Our target is an EthD domain-containing protein from Actinomycetes, or possibly one domain of it. The site is a largely helical patch bordered by loops, and the binder is a nanobody of 118 residues.

Here is the target: MAEAADHYLWLVQLDIPEELEAEFNHIYDTEHAPAIAKVPGVIEVQRYVLETPVAGMQKYATTYRVTSPDLPQTPAWIAASAKGQWKTKISPHVVNARLSMFRAMP

And here is the starting nanobody: ELQLVESGGGLVQAGGSLTVSCAASGRPLSSYSMGWSRQAPGKERELVAVITASGSASYADTVKGRFTISRDNAKNTLYLQMNSLKPEDTAMYYCAAIFYRAGYDFYWGQGTQVTVSG

Structure prediction before any mutation:
């Protein structure tokens, strides 16, 4: 892992209104994350929920381990992430989004 | 507020070249990642090229090596140079501004038709 410092972590942190949480998680797990996972260059996708509340910190996080720092800006990724119920039902209601790219350290 | 108007479409023979353009108004293109999508009759819209705000370009495999996306920030205009055109490239071509907010959203133009014969 460390000696293969040719992979990256795309970190997505999000909040969603409480009344949409169940639908958000369902669509994320059944449509959105699986679609992005199929994009060539995605190594691993893992979703997280904040365990201990911290002021200003988003409740949900997703890590995408990827082979290139440019991958989220490619047509394949953008098309996969903009499809279906995520685009129509979830994306318009997400708040406090933070998107960060990290390079794996040796 | 952002308006995108495509132009430059037309009829071209297979193997030929064509450049389509997208004039933007209301907002500077330099603030966005920009893209070109296409939609052929009976098919889903396909995003074929993206250029980031910093100028990095990437392409769908179906057009890689044949298409080049570029932009002129001073003219607030986006371009798609299409070479070695095939009948399969026949489609309505749409300019898009791409917004990164917890998933991607798009502003689209009205499209310009490209028809490749032969």
């Amino acid at each position: 892992m460390a000696e293969a410092a040719d992979h990256y972590l795309w970190l997505v942190q999000l909040d969603i209104p409480e009344e949409l949480e169940a639908e958000f998680n369902h669509i994320y797990d059944t449509e959105h994350a699986p679609a992005i996972a199929k994009v060539p260059g995605v190594i691993e996708v893992q979703r997280y929920v904040l365990e201990t509340p911290v002021a200003g910190m988003q409740k949900y996080a997703t890590t995408y381990r990827v082979t290139s720092p440019d991958l989220p800006q490619t047509p394949a990724w953008i098309a996969a992430s903009a499809k279906g119920q995520w685009k129509t039902k979830i994306s318009p209601h997400v708040v406090n989004a933070r998107l960060s790219m990290f390079r794996a350290m040796p | 507020e952002l308006q995108l108007v495509e132009s430059g479409g037309g009829l071209v023979q297979a193997g030929g070249s064509l450049t389509v353009s997208c004039a933007a108004s209301g907002r500077p293109l330099s603030s966005y990642s920009m893209g070109w999508s296409r939609q052929a009759p009976g098919k889903e819209r396909e995003l074929v090229a993206v250029i980031t705000a910093s100028g990095s370009a990437s392409y769908a495999d179906t057009v890689k090596g044949r298409f080049t996306i570029s932009r002129d920030n001073a003219k607030n205009t986006l371009y798609l140079q299409m070479n070695s055109l095939k009948p399969e490239d026949t489609a309505m071509y749409y300019c898009a501004a791409i917004f990164y907010r917890a998933g991607y959203d798009f502003y689209w133009g009205q499209g310009t038709q490209v028809t490749v014969s032969g």

Numbering runs sequentially along each chain, without an antibody scheme. At the outset, the binder's L47, V50, I98, Y104 and F106 gather around target I78, while its T52, S58 and Y100 meet target Q73. Every structure and binding outcome here is a computed prediction, with no affinity measurement behind it. Each mutant is made from, and compared with, the best design so far, which I'll call the incumbent.

Were the binder to take on R101L, the predicted result would be a loss of binding. This CDR3 arginine only grazes target S91, yet with leucine the binder has no reliable placement. Losing a charged, water-friendly side chain may matter, but so faint a contact doesn't explain the result.

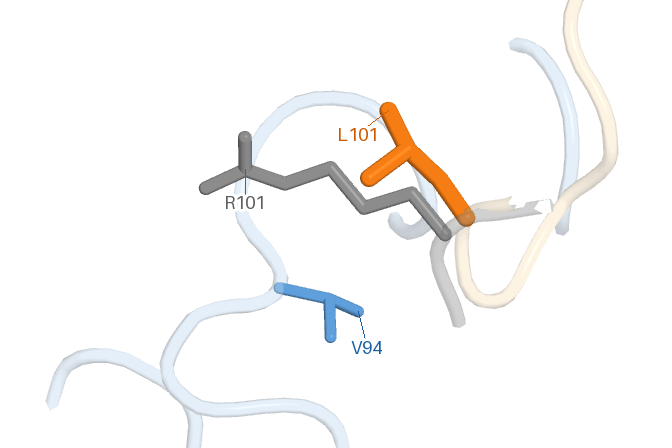
R101L near target V94, with the old side chain gray, the new one orange and the target's residues blue. Throughout, dashed lines are the polar contacts of just the one model drawn; the description keeps to bonds found in a majority of the models.

There is reason to expect that Y59F makes binding neither stronger nor weaker. This CDR2 ring brushes target P75 with or without its hydroxyl, which suggests the hydroxyl contributes little. We keep the tyrosine.

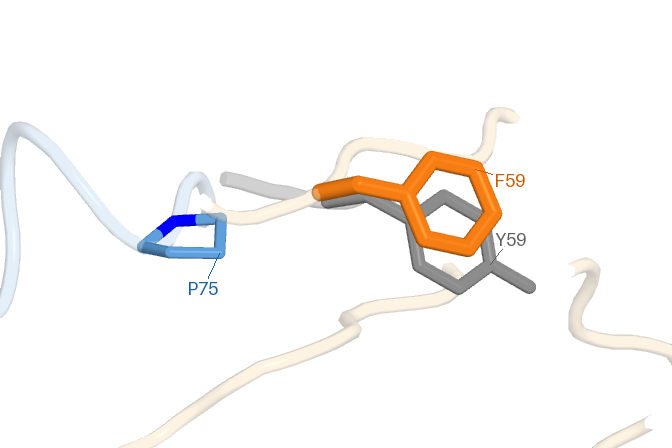
Y59F beside target P75.

Upon S31T, the complex is predicted to form about as readily as before. Threonine adds a methyl group in CDR1, but neither residue makes lasting contact with the target, and the incumbent stays.

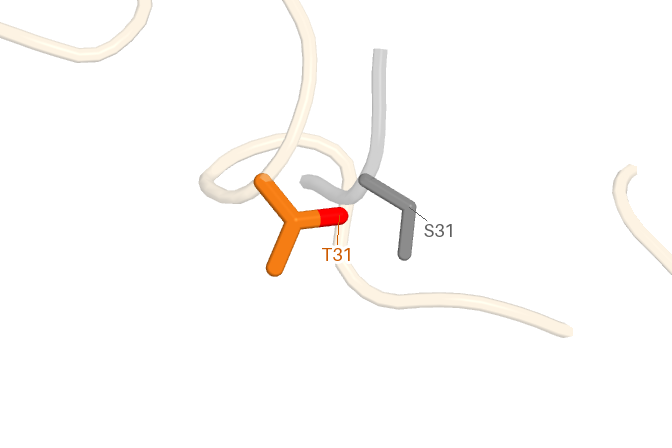
S31T, with no target residue close enough to be drawn.

The binder bearing S58E+R101W is expected to stick less well than the incumbent. In CDR2, S58 hydrogen-bonds to the backbone of target Q73 and rests against T74. Glutamate puts a longer, charged group there, while tryptophan puts a bulky ring at binder position 101. No dependable bound arrangement emerges, and either edit could be responsible.

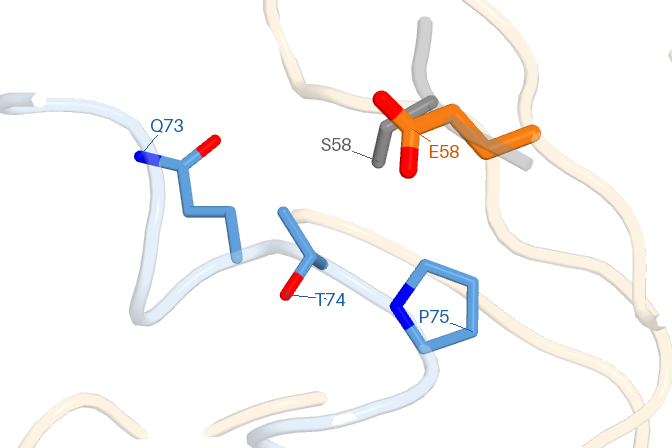
S58E with target Q73, T74 and P75.

Owing to R101L+A102N, the modelled complex weakens. In CDR3, A102 uses its backbone to hydrogen-bond with target W86 and sits against V94. The mutant can't be placed with confidence. Since R101L already loses alone, we learn little about the asparagine itself.

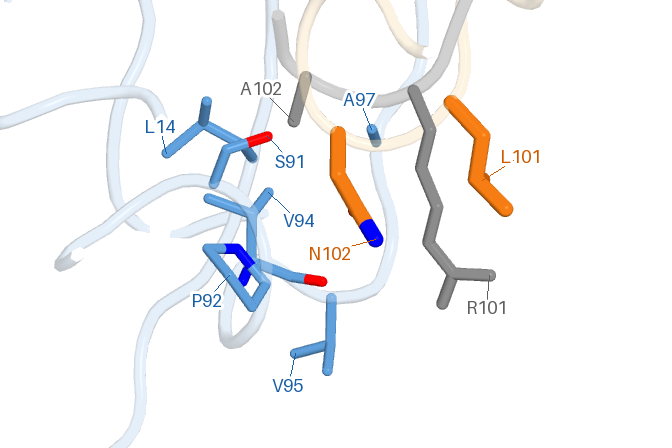
R101L+A102N among target residues including S91, V94 and A97.

Were the binder to acquire S58G+D105T, we would expect poorer binding. Glycine removes the serine side chain beside target Q73 and T74, and threonine removes a CDR3 negative charge at the fringe of target K87. Both could plausibly cost something, but without a trustworthy pose we can't see what replaces those contacts.

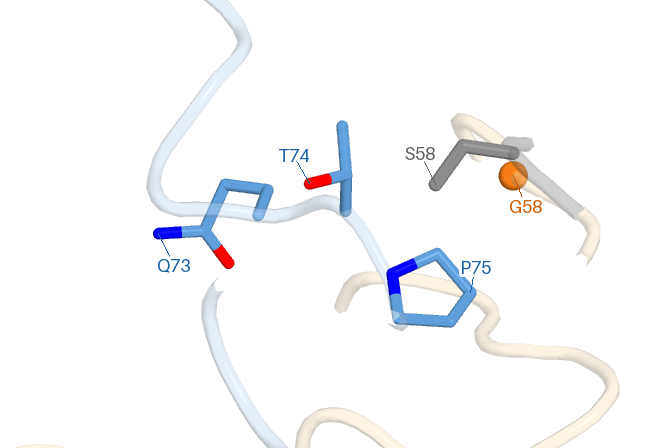
S58G with target Q73, T74 and P75.

There is reason to expect that Y100F makes binding far stronger. This CDR3 ring lies against target Q73 before and after, while binder Y104 gains a hydrogen bond to target W77. Perhaps, in this setting, shedding the hydroxyl lets the loop settle better, though the ring's own contacts don't explain so large a gain. Y100F is carried forward in the new incumbent.

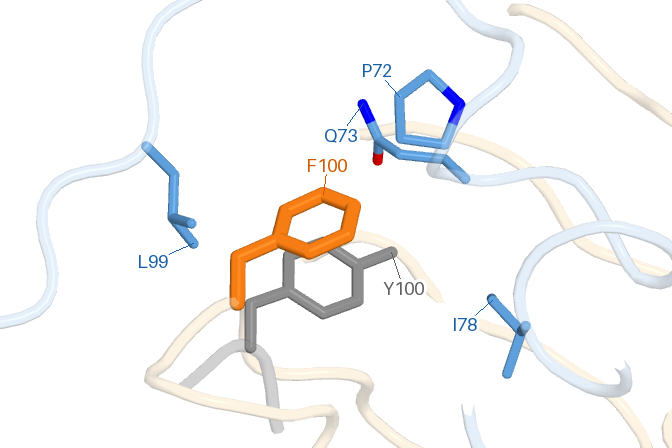
Y100F with target P72, Q73, I78 and L99.

Upon R101L+Y104W, the complex is predicted to form far less readily. In CDR3, Y104 hydrogen-bonds to target W77 and the backbone of P72, and nestles against W77, I78 and S81. Tryptophan holds on to P72 and I78 but gives up W77 and S81. Binder F100 also shifts from target Q73 to L99, while position 101 stays peripheral. The larger ring may fit poorly, but R101L is a liability already, so we can't apportion the blame.

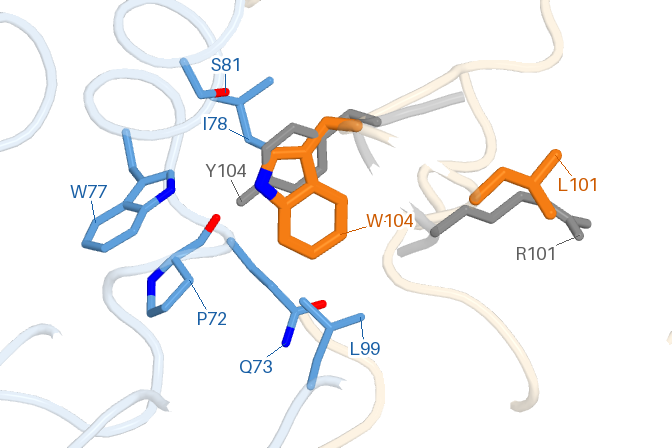
R101L+Y104W with target residues including P72, W77, I78 and S81.

The binder bearing V50M is computed to stick far worse than the incumbent. V50, in CDR2, presses against target P75, and with methionine no convincing pose is found. My inference is that this spot suits a compact side chain and lacks room for a long one.

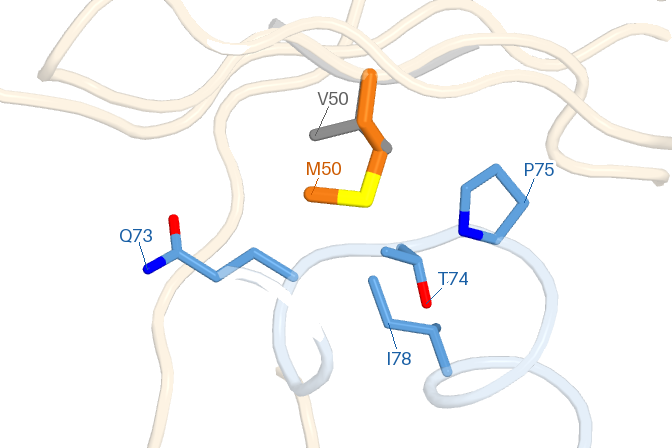
V50M with target Q73, T74, P75 and I78.

Owing to S56K+A102G, the predicted complex strengthens. In CDR2, serine's hydrogen bond to target D70 gives way to a lysine that lies along D70 and forms a salt bridge with it. In CDR3, alanine's contact with target V94 goes, and glycine recovers the backbone hydrogen bond to W86 seen at the start.

Elsewhere, binder F100 moves from target Q73 to L99, binder V50 and F106 pick up target I78 and A82 respectively, and binder Y104 lets go of target W77. Charge pairing and a more flexible loop could both help, and the two edits enter the incumbent together.

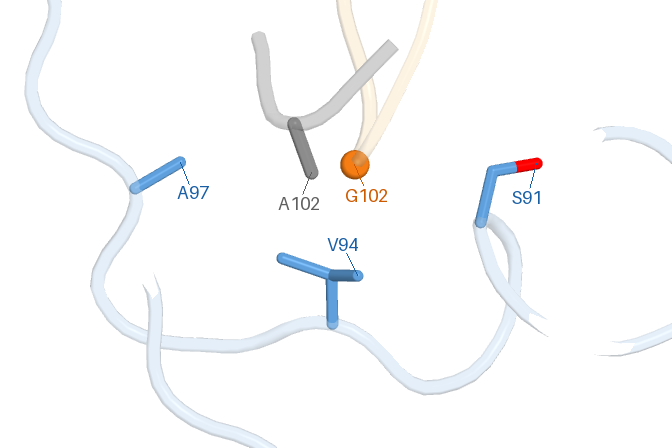
A102G near target S91, V94 and A97.

Were the binder now to take on F100Y, the result would be essentially no change in predicted binding. Either ring rests on target L99. Notice that the same hydroxyl matters greatly when the ring lies against target Q73, so its cost seems to depend on its surroundings. We stay with phenylalanine.

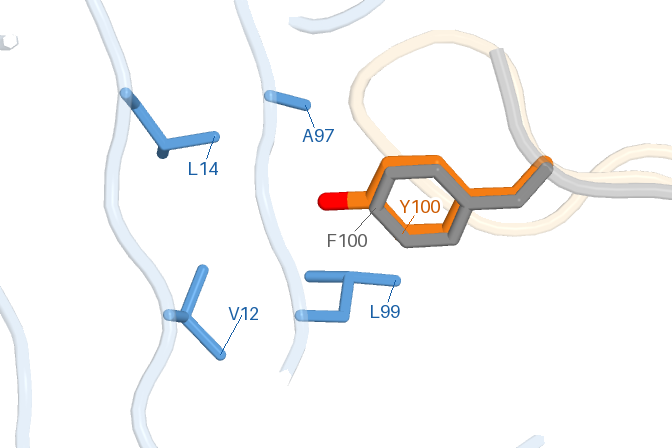
F100Y with target V12, L14, A97 and L99.

We have reason to expect that K56S+G102N makes binding much weaker. Serine trades the salt bridge with target D70 for a hydrogen bond. Asparagine loses the bond to target W86, instead hydrogen-bonding with S91 and V94, and binder Y104 gains packing against target W77 and S81. The new contacts apparently don't repay what is lost, though the edits' shares can't be separated.

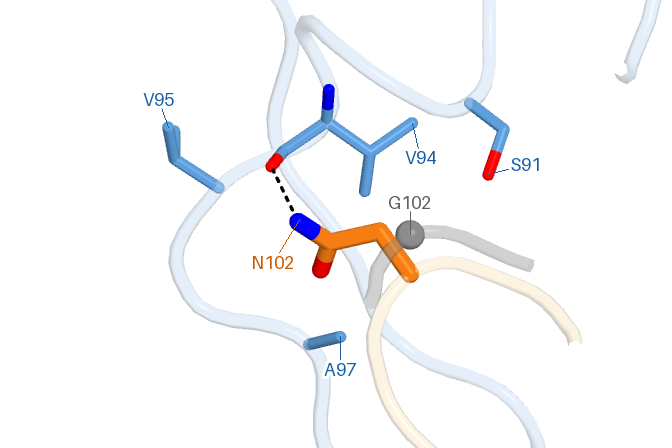
G102N with target S91, V94, V95 and A97.

Upon F100L+G102T, the modelled complex forms much less readily. Leucine meets target W10 where the ring meets L99, and threonine exchanges the bond to target W86 for contacts with S91 and V94. Binder Y104 regains target W77, but binder V50 and F106 lose their respective holds on I78 and A82. This looks like a less favorable seating of CDR3, which either edit might cause.

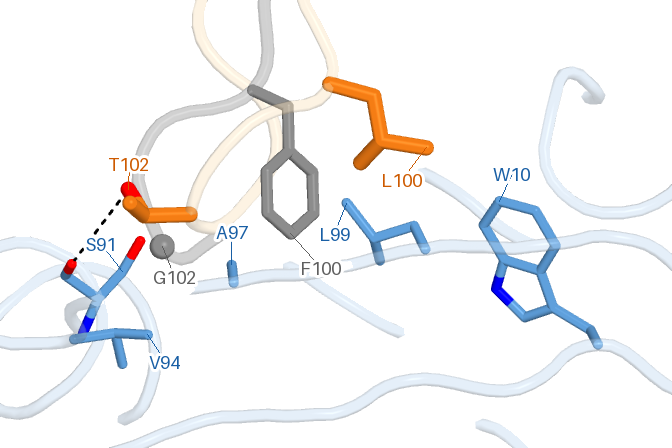
F100L+G102T with target W10, S91, V94, A97 and L99.

The binder bearing S33I is predicted to stick better than the incumbent. This CDR1 serine scarcely reaches target Q73, whereas isoleucine packs against it. Glutamine has a polar tip but also a hydrocarbon stem, and the larger nonpolar side chain probably fills space alongside it. S33I joins the incumbent.

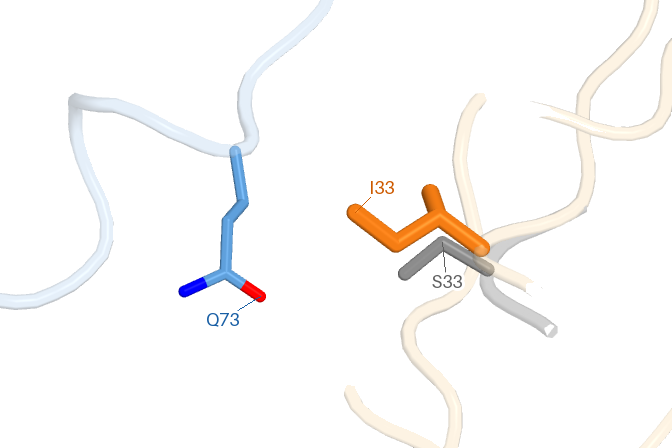
S33I beside target Q73.

Owing to F100I, the computed complex weakens sharply. Isoleucine still touches target L99, but binder V50 loses target I78, even as binder Y104 gains W77 and S81. Merely reaching L99 is evidently not enough. With tyrosine tolerated in this pose and leucine part of a losing pair, I infer that a flat aromatic ring matters.

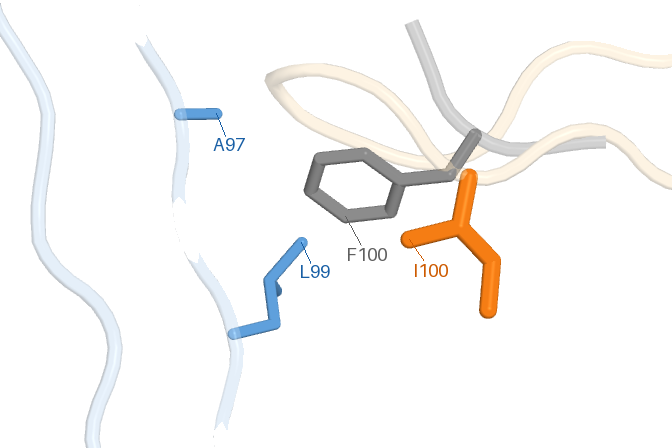
F100I with target A97 and L99.

Were the binder to take on T52I, we would expect much the same binding. Both of these branched side chains lean from CDR2 onto target Q73, so threonine's hydroxyl seems dispensable and the extra hydrocarbon unrewarded. T52 stays.

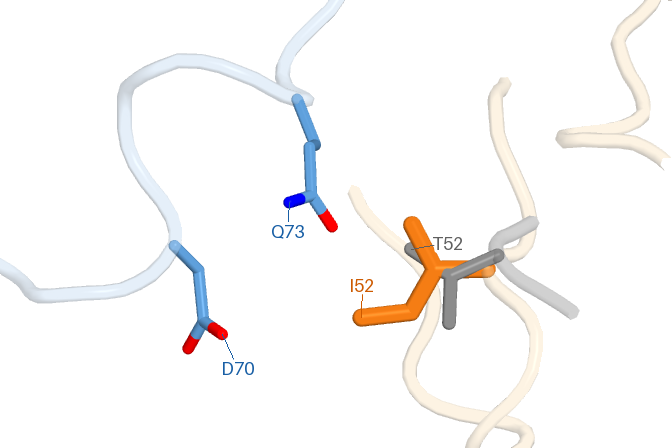
T52I with target D70 and Q73.

There is reason to expect that Y59V leaves binding about where it is. Valine, like tyrosine, only skims target P75, so even the ring appears unnecessary here. The incumbent is unchanged.

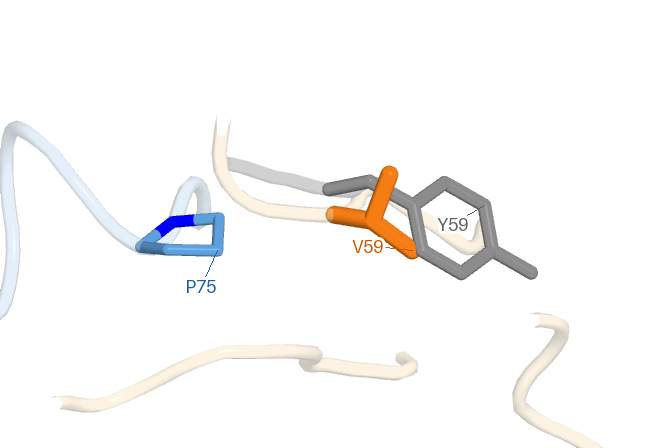
Y59V beside target P75.

Upon V50I+S58L, the complex is predicted to form less readily. Leucine extends serine's contact with target T74 to D70 and Q73. Isoleucine keeps target P75 but loses I78, as does binder I98. Added bulk at either position may ease the binder off that central hydrophobic residue.

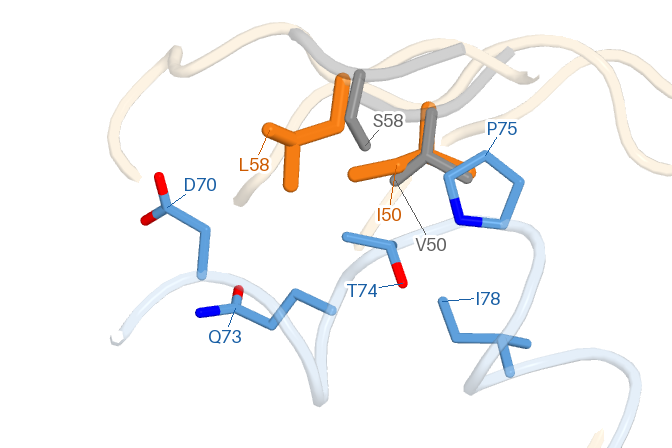
V50I+S58L with target D70, Q73, T74, P75 and I78.

The best design overall, then, carries S33I+S56K+Y100F+A102G. It is predicted to bind far better than the start, and its interface is modelled with confidence.

Here is its sequence: ELQLVESGGGLVQAGGSLTVSCAASGRPLSSYIMGWSRQAPGKERELVAVITASGKASYADTVKGRFTISRDNAKNTLYLQMNSLKPEDTAMYYCAAIFFRGGYDFYWGQGTQVTVSG

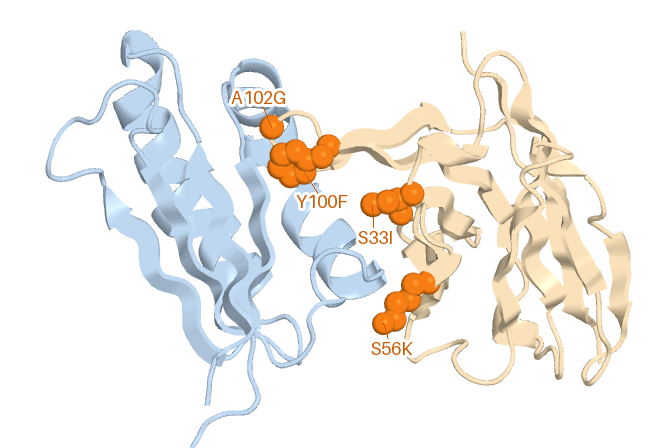
The whole final complex, with the target pale blue, the binder pale orange and the side chains that differ from the start as orange spheres.

So what does this target want from a binder? The predictions favor a hydrophobic cluster around target I78, supplied by binder L47, V50, I98, Y104 and F106, with valine at 50 and a tyrosine at 104 that bonds to the backbone of target P72. They favor isoleucine at binder position 33 against target Q73, and an aromatic ring at 100 against target L99, phenylalanine being the safer choice.

Around that core, they favor lysine at binder position 56, facing target D70, together with glycine at 102, whose backbone bonds to target W86, although that gain is seen only for the pair. Binder D105, which ends up in a salt bridge with target K87, is worth keeping, as are S58 and R101. Binder positions 31, 52 and 59 tolerate the substitutions tried.

The predictions argue against methionine at 50, isoleucine at 100 and leucine at 101. Less directly, from paired edits, they also discourage tryptophan at 104 and larger side chains at 58 or 102, even when these make new contacts of their own.